Mutating a minibinder against an acidic leucine-rich nuclear phosphoprotein 32 family member

The target was an acidic leucine-rich nuclear phosphoprotein 32 family member from Archelosauria.

Target sequence: MVFINPKSDFIFCLKVTELVLDNCRSSNGEIEGLNESFKELEFLSMANVELTSLARLPTLSKLRKLELSDNIISGGLEVLAEKCPNLTYLNLSGNKIKDLSTVEALQNLKNLKSLDLFNCEITNLEDYRESVFELLHQITYLDGFDQEDNEAPDSEEEEDEGNFSKCAIASN

Starting binder sequence: MPKDISLKEKVEILLAVAELYQDEAIELTIFVRDKKTGQTFTIRAKLPGKPAPDGVVYGPLNGYELKVVKKPRQ

Folding the sequences together gives this model.
């Protein structure tokens, strides 16, 4: 019924600010269908789409929140700082992230405040939470919780805050 | 996961619908049913635009059945 114009103009993509494309498949584990025309996109969800690679992620300079849970991503995270530099929230829960060297690339996401890695193999590392917070100084929340003993003050100075308590960050 | 729809296809459906309704709706929820397999899925997008009346539009698209729910901004 609807025919596809081979030279179709994606100019209408310039208006979309939030996009949810969960629960489908991806060709060869790669992002397809998204292009540079989504310049106003602030929230993108591609949960449970069988992604293995982020290499084809277009530049999304206004993207602040990215949901990638329940995929098959094991690396290549450096593209996020290159393509989505203003990202503040990243959900990689349920992926194949194994170790700290993999998430080191996230250091370049200077505005990243919240990171979810729940159900990834990296959570099995000894001292997982302490190691990730030490590696990624910019984040406030890991897996929904900050470094402090369940109290909400936004203070991450360890020496003068309640978080400096030696029992404050018991690994669980 | 044996799904017939891909990311690329979801975006193509969204763009086809958004072209028709972009000036009338702020939020689109597109319910899609694959005529061949009966499988269903959803595409959601938020677009800046003028308020429009709430509405539901039905229509076919390339082997899919669509139910498009348009929501105006309050």
């Amino acid at each position: 019924m609807v025919f596809i114009n081979p030279k179709s103009d994606f100019i209408f993509c310039l208006k979309v600010t939030e996009l949810v494309l969960d629960n489908c498949r991806s060709s060869n584990g790669e992002i397809e269908g998204l292009n540079e025309s989504f310049k106003e996109l602030e929230f993108l969800s591609m949960a449970n789409v069988e992604l293995t690679s982020l290499a084809r992620l277009p530049t999304l300079s206004k993207l602040r929140k990215l949901e990638l849970s329940d995929n098959i991503i094991s690396g290549g995270l450096e593209v996020l700082a290159e393509k989505c530099p203003n990202l503040t929230y990243l959900n990689l829960s349920g992926n194949k992230i194994k170790d700290l060297s993999t998430v080191e690339a996230l250091q370049n996401l200077k505005n990243l405040k919240s990171l979810d890695l729940f159900n990834c193999e990296i959570t099995n590392l000894e001292d997982y939470r302490e190691s990730v917070f030490e590696l990624l100084h910019q984040i406030t929340y890991l897996d929904g919780f900050d470094q402090e003993d369940n109290e909400a003050p936004d203070s991450e100075e360890e020496e003068d805050e309640g978080n400096f308590s030696k029992c404050a960050i018991a690994s669980n | 996961m044996p799904k017939d729809i891909s990311l690329k296809e979801k975006v193509e459906i969204l763009l086809a619908v958004a072209e028709l309704y972009q000036d009338e709706a702020i939020e689109l929820t597109i319910f899609v049913r694959d005529k061949k397999t009966g499988q269903t899925f959803t595409i959601r997008a938020k677009l800046p635009g003028k308020p429009a009346p709430d509405g539901v539009v039905y229509g076919p698209l390339n082997g899919y059945e669509l139910k498009v729910v348009k929501k105006p901004r309050q």

All structures and effects on binding are a model's predictions, presumably reasonable but never measured.

Round 1 changed the binder's K to Q at position 3 and V to K at position 11. Computed binding went down. The variant could not be placed reliably, but V11, on the binder's helix, had rested against target L21, G33 and F38, a nonpolar patch probably ill suited to a charge.

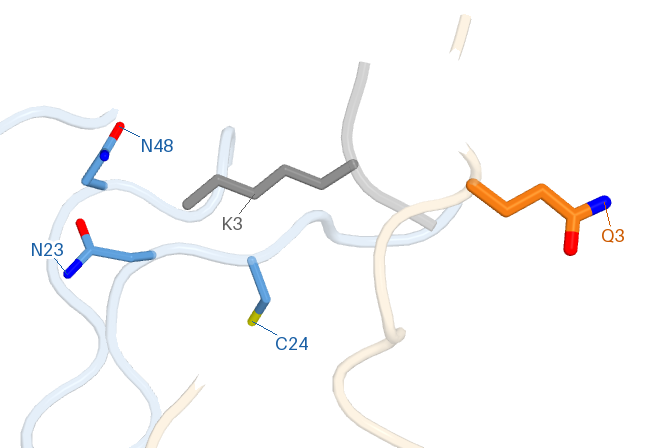
K to Q at position 3, overlaid on the parent's pose near target N23, C24 and N48, with the old side chain gray, the new orange and the target blue. The close-ups each come from a single predicted structure, whose polar contacts are dashed; the text counts only contacts that most of the models share.

Round 2 changed D to P at position 4, K to M at 10, A to V at 18 and F to N at 41. The variant was predicted to bind better and became the parent sequence. In a shifted pose, P4 lay against target C24 and R25, V18 reached target V16, and N41 hydrogen bonded to the backbone of target D22 and N23, whereas F41 had lacked a steady partner. M10 kept target C24 but gave up lysine's contacts with target L21 and D22. The gains presumably outweighed the losses, though no mutation could be credited alone.

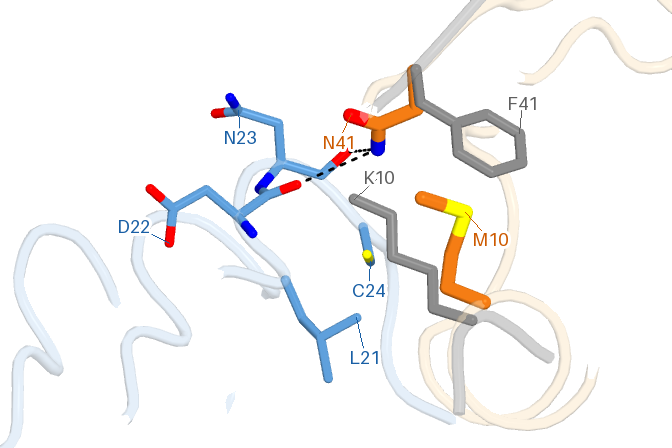
K to M at position 10 and F to N at 41, with target L21 through C24.

Round 3 changed K to R at position 8 and R to H at 44. Predicted affinity was about the same, and the parent sequence stayed. R8 added a salt bridge to target E32 without evident net benefit. H44 kept the bond to target V20, which ran between backbones and so probably depended little on the side chain.

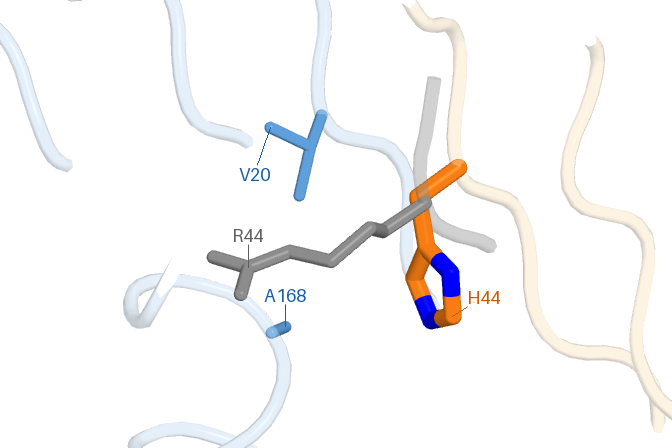
R to H at position 44, with target V20 and A168.

Round 4 changed K to Q at position 8 and I to H at 43. The pair was predicted to impair binding severely, and no dependable complex emerged. K8 had touched target E32, and I43 target L21; polar histidine may have been a poor partner for that leucine.

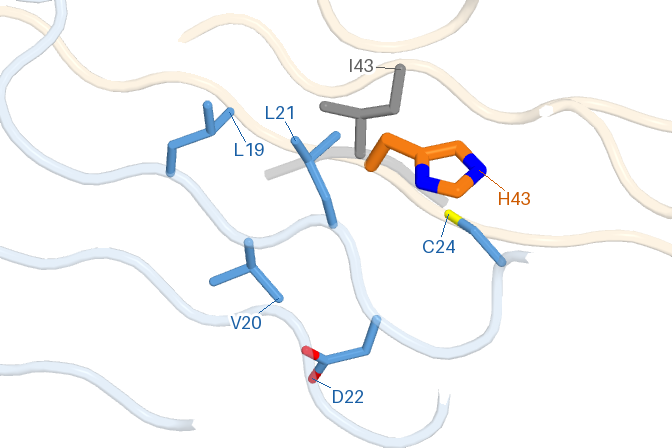
I to H at position 43, overlaid on the parent's pose near target L19 through D22.

Round 5 changed L to H at position 14 and N to S at 41. Computed binding fell sharply, and the pose was uncertain. Histidine plausibly disturbed the hydrophobic contact with target L19 and F38, while the shorter serine may have missed the target backbone at D22 and N23.

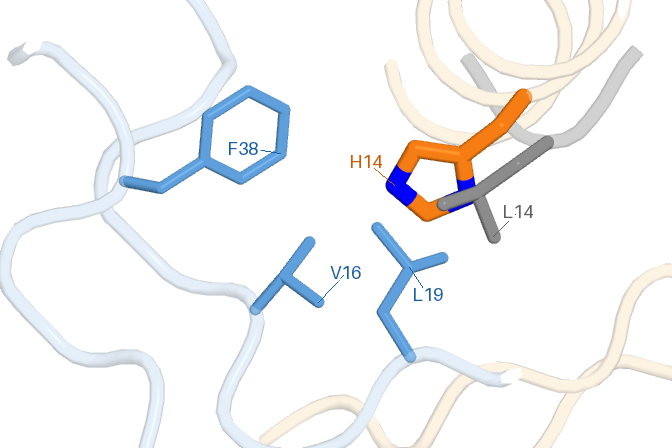
L to H at position 14, with target V16, L19 and F38.

Round 6 changed L to A at position 15 and L to M at 61. Predicted affinity was higher, and both mutations were carried forward. A15 kept target P6 and exchanged target L14 for I11, while M61 met target F3 and N5, where L61 had made no lasting contact. The binder also shifted, bringing its V17 and L20 onto target F3 and its V57 onto target M1. Enclosing the target's hydrophobic N-terminus may have helped.

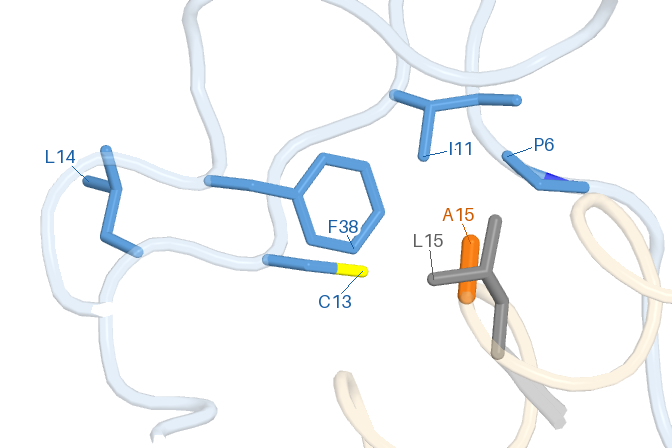
L to A at position 15, with target P6, I11 and L14.

Round 7 changed K to R at position 8, M to V at 10, L to W at 14 and L to Q at 47. The variant was predicted to bind far worse. R8 formed a salt bridge with target E32, V10 added target L21 and W14 added target V16, but Q47 loosened from target K15 and V16. Binder V17 and V18 also lost target F3 and V16, respectively, perhaps because bulky tryptophan displaced the helix.

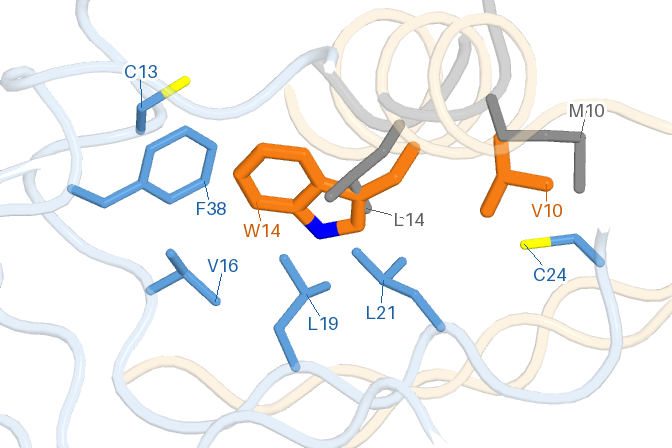
L to W at position 14 and M to V at 10, with target V16, L19, L21, C24 and F38.

Round 8 changed P to E at position 4, E to Y at 12, N to T at 62 and L to F at 66. Predicted affinity was lower. Although Y12 reached target I4, E4 retained only its backbone bond to target R25, T62 lost the hydrogen bond to target N5, and F66 left target F3. Binder V17 and L20 left that ring too, suggesting a looser hold on the N-terminus.

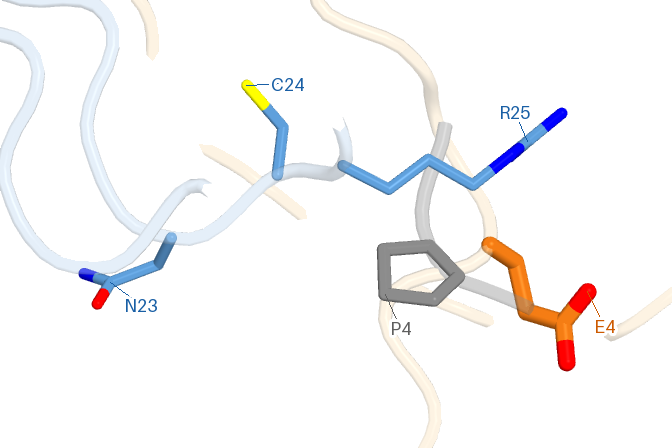
P to E at position 4, with target N23, C24 and R25.

Round 9 changed A to V at position 15 and M to N at 61. Computed binding was essentially unchanged, and neither mutation was kept. V15 withdrew from target P6 and I11, and N61 from target F3 and N5. In the altered pose, binder V11 gained target L34 and F38, which may have compensated.

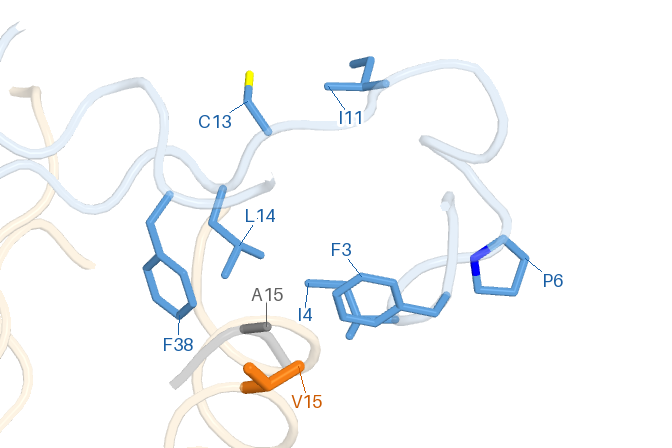
A to V at position 15, with target P6, I11, L14 and F38.

Round 10 changed S to T at position 6, E to P at 12, I to N at 43 and N to F at 62. By the model, the variant was much less likely to bind, and it had no trustworthy pose. Proline could have distorted the helix, while the mutations at 43 and 62 removed a nonpolar partner for target L21 and a hydrogen bonding partner for target N5.

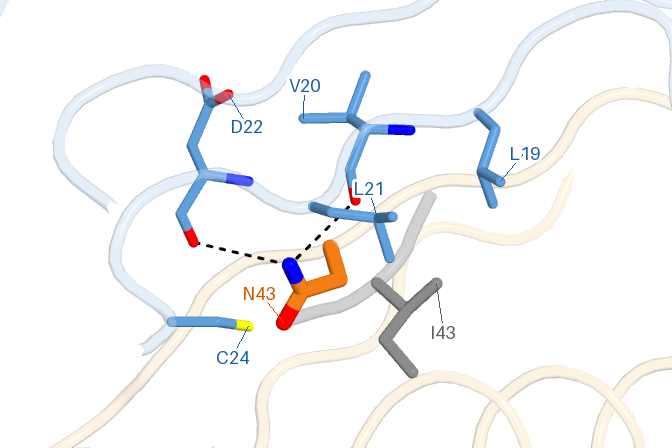
I to N at position 43, with target L19 through D22.

Round 11 changed L to N at position 7, R to A at 44, A to Y at 45 and L to W at 66. Predicted affinity was far lower, with no reliable placement. L7 had nestled among target L21, C24, I31, M46 and V49, a hydrophobic pocket unlikely to suit asparagine. The new aromatic rings may also have crowded the interface.

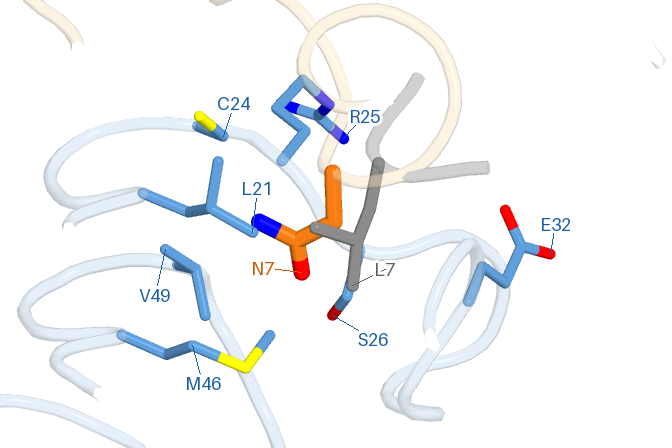
L to N at position 7, with target L21, C24, M46 and V49.

Round 12 changed V to T at position 11 and P to N at 48. Computed binding rose greatly, giving a new parent sequence. T11 touched target G33 as valine had. N48 stayed against target T17 and gained a backbone hydrogen bond with target K15. Proline lacks a backbone NH, so replacing it may have extended the strand pairing, although neither mutation was tested alone.

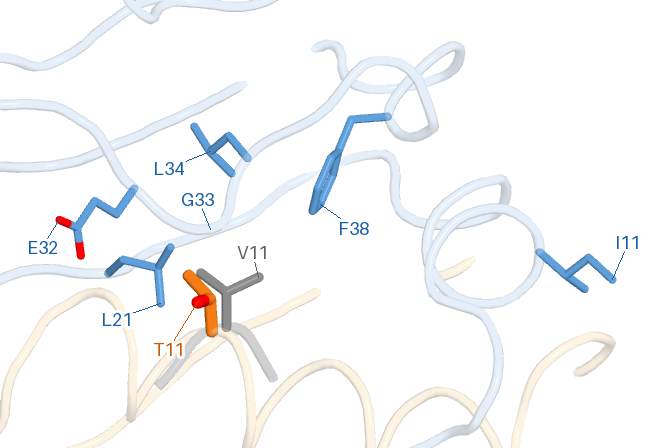
V to T at position 11, with target L21, G33 and F38.

Round 13 changed E to N at position 19, A to P at 45, V to I at 57 and Y to R at 58. The variant was predicted to bind much worse and could not be positioned with confidence. Proline may have disrupted the binder strand paired with target T17, E18 and V20. V57 and Y58 had both engaged target M1, another possible casualty.

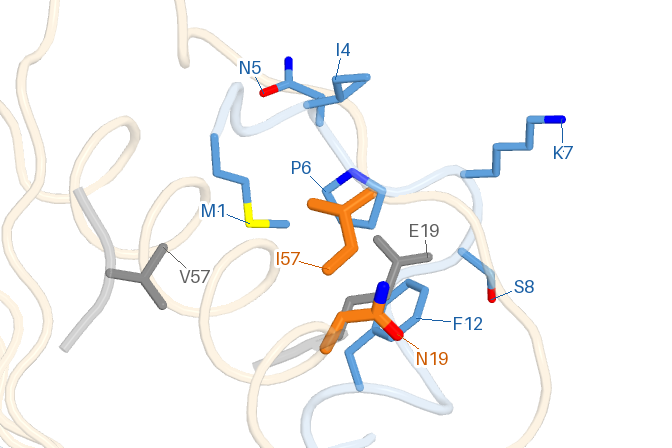
V to I at position 57 and E to N at 19, overlaid on the parent's pose near target M1, P6 and F12.

Round 14 changed L to N at position 47 and R to L at 73. Computed binding dropped steeply. N47 only grazed target V16, against which leucine had packed, and L73 could not supply arginine's hydrogen bond to target T17. Binder K46 also lost a bond to that threonine, so weaker anchoring there was a plausible cause.

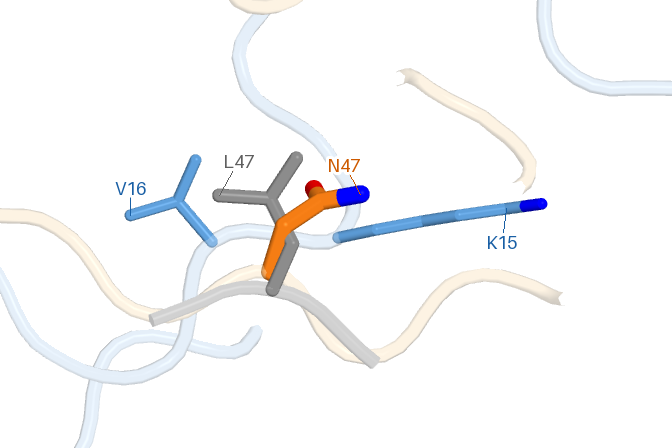
L to N at position 47, with the parent overlaid on the new pose near target K15 and V16.

Round 15 changed I to E at position 5 and P to F at 60. The mutations were predicted to impair binding greatly. E5 preserved the backbone bond to target R25, but F60 paired with the backbone of target V2 and I4 instead of F3. Binder V17 and L20 lost target F3, suggesting that the N-terminus had slipped into a less favorable register.

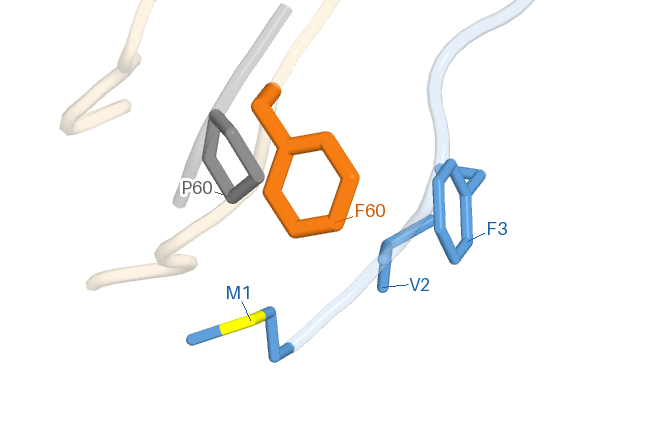
P to F at position 60, with target M1, V2 and F3.

Round 16 changed A to L at position 16 and E to I at 19. By the model, binding became far less likely. Both original residues had merely brushed the target. I19 gained target F12, but L16 found no stable partner, and binder V17 and L20 lost their contacts with the target's N-terminus, apparently a poor trade.

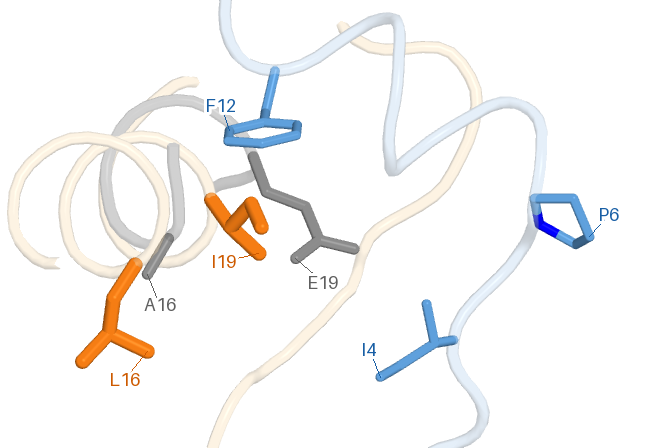
E to I at position 19 and A to L at 16, with target I4, P6 and F12.

Round 17 changed L to N at position 20 and L to Q at 47. Predicted affinity held about level, and the parent sequence was retained. N20 kept target M1 but lost target F3, while Q47 lay against target K15 and V16. Neither leucine therefore seemed essential, suggesting that Q47 alone did not explain round 7.

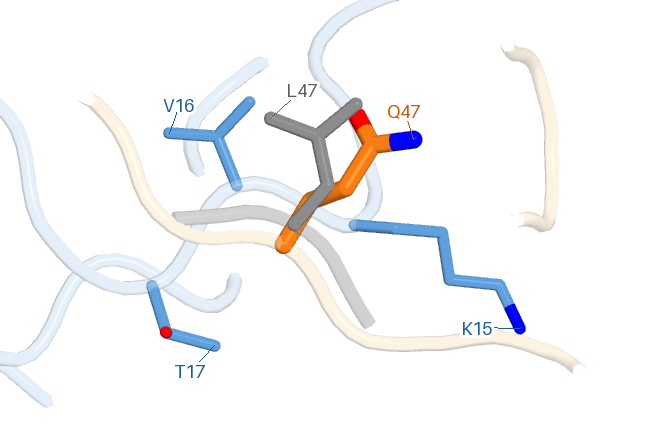
L to Q at position 47, with target K15, V16 and T17.

The best design came from round 12 and also carried the mutations of rounds 2 and 6. It was predicted to bind far better than the starting binder.

Its sequence was: MPKPISLKEMTEILAAVVELYQDEAIELTIFVRDKKTGQTNTIRAKLNGKPAPDGVVYGPMNGYELKVVKKPRQ

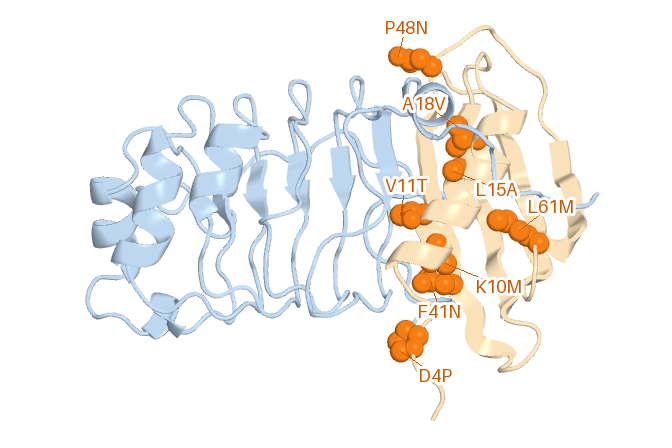
The final complex, with the target pale blue, the binder pale orange and side chains that differ from the start as orange spheres.

Overall, the predictions favored aliphatic side chains at binder positions 7, 14, 18 and 43, facing target V16, L19, L21 and F38, and a small uncharged residue at 11. They favored backbone pairing from binder positions 5 and 7 to target R25, and from 44, 46 and 48 to the target between K15 and V20. Asparagine at 41 and 48 and arginine at 73 supplied hydrogen bonds along this edge, while nonpolar binder V17, P60, M61 and L66 gathered around target F3.

The predictions disfavored variants with polar residues at binder positions 7, 14 or 43, a charge at 11, new prolines within the helix or paired strand, or added bulk at 14, 16, 60 or 66. Because mutations always came in groups, each of these preferences remained an inference.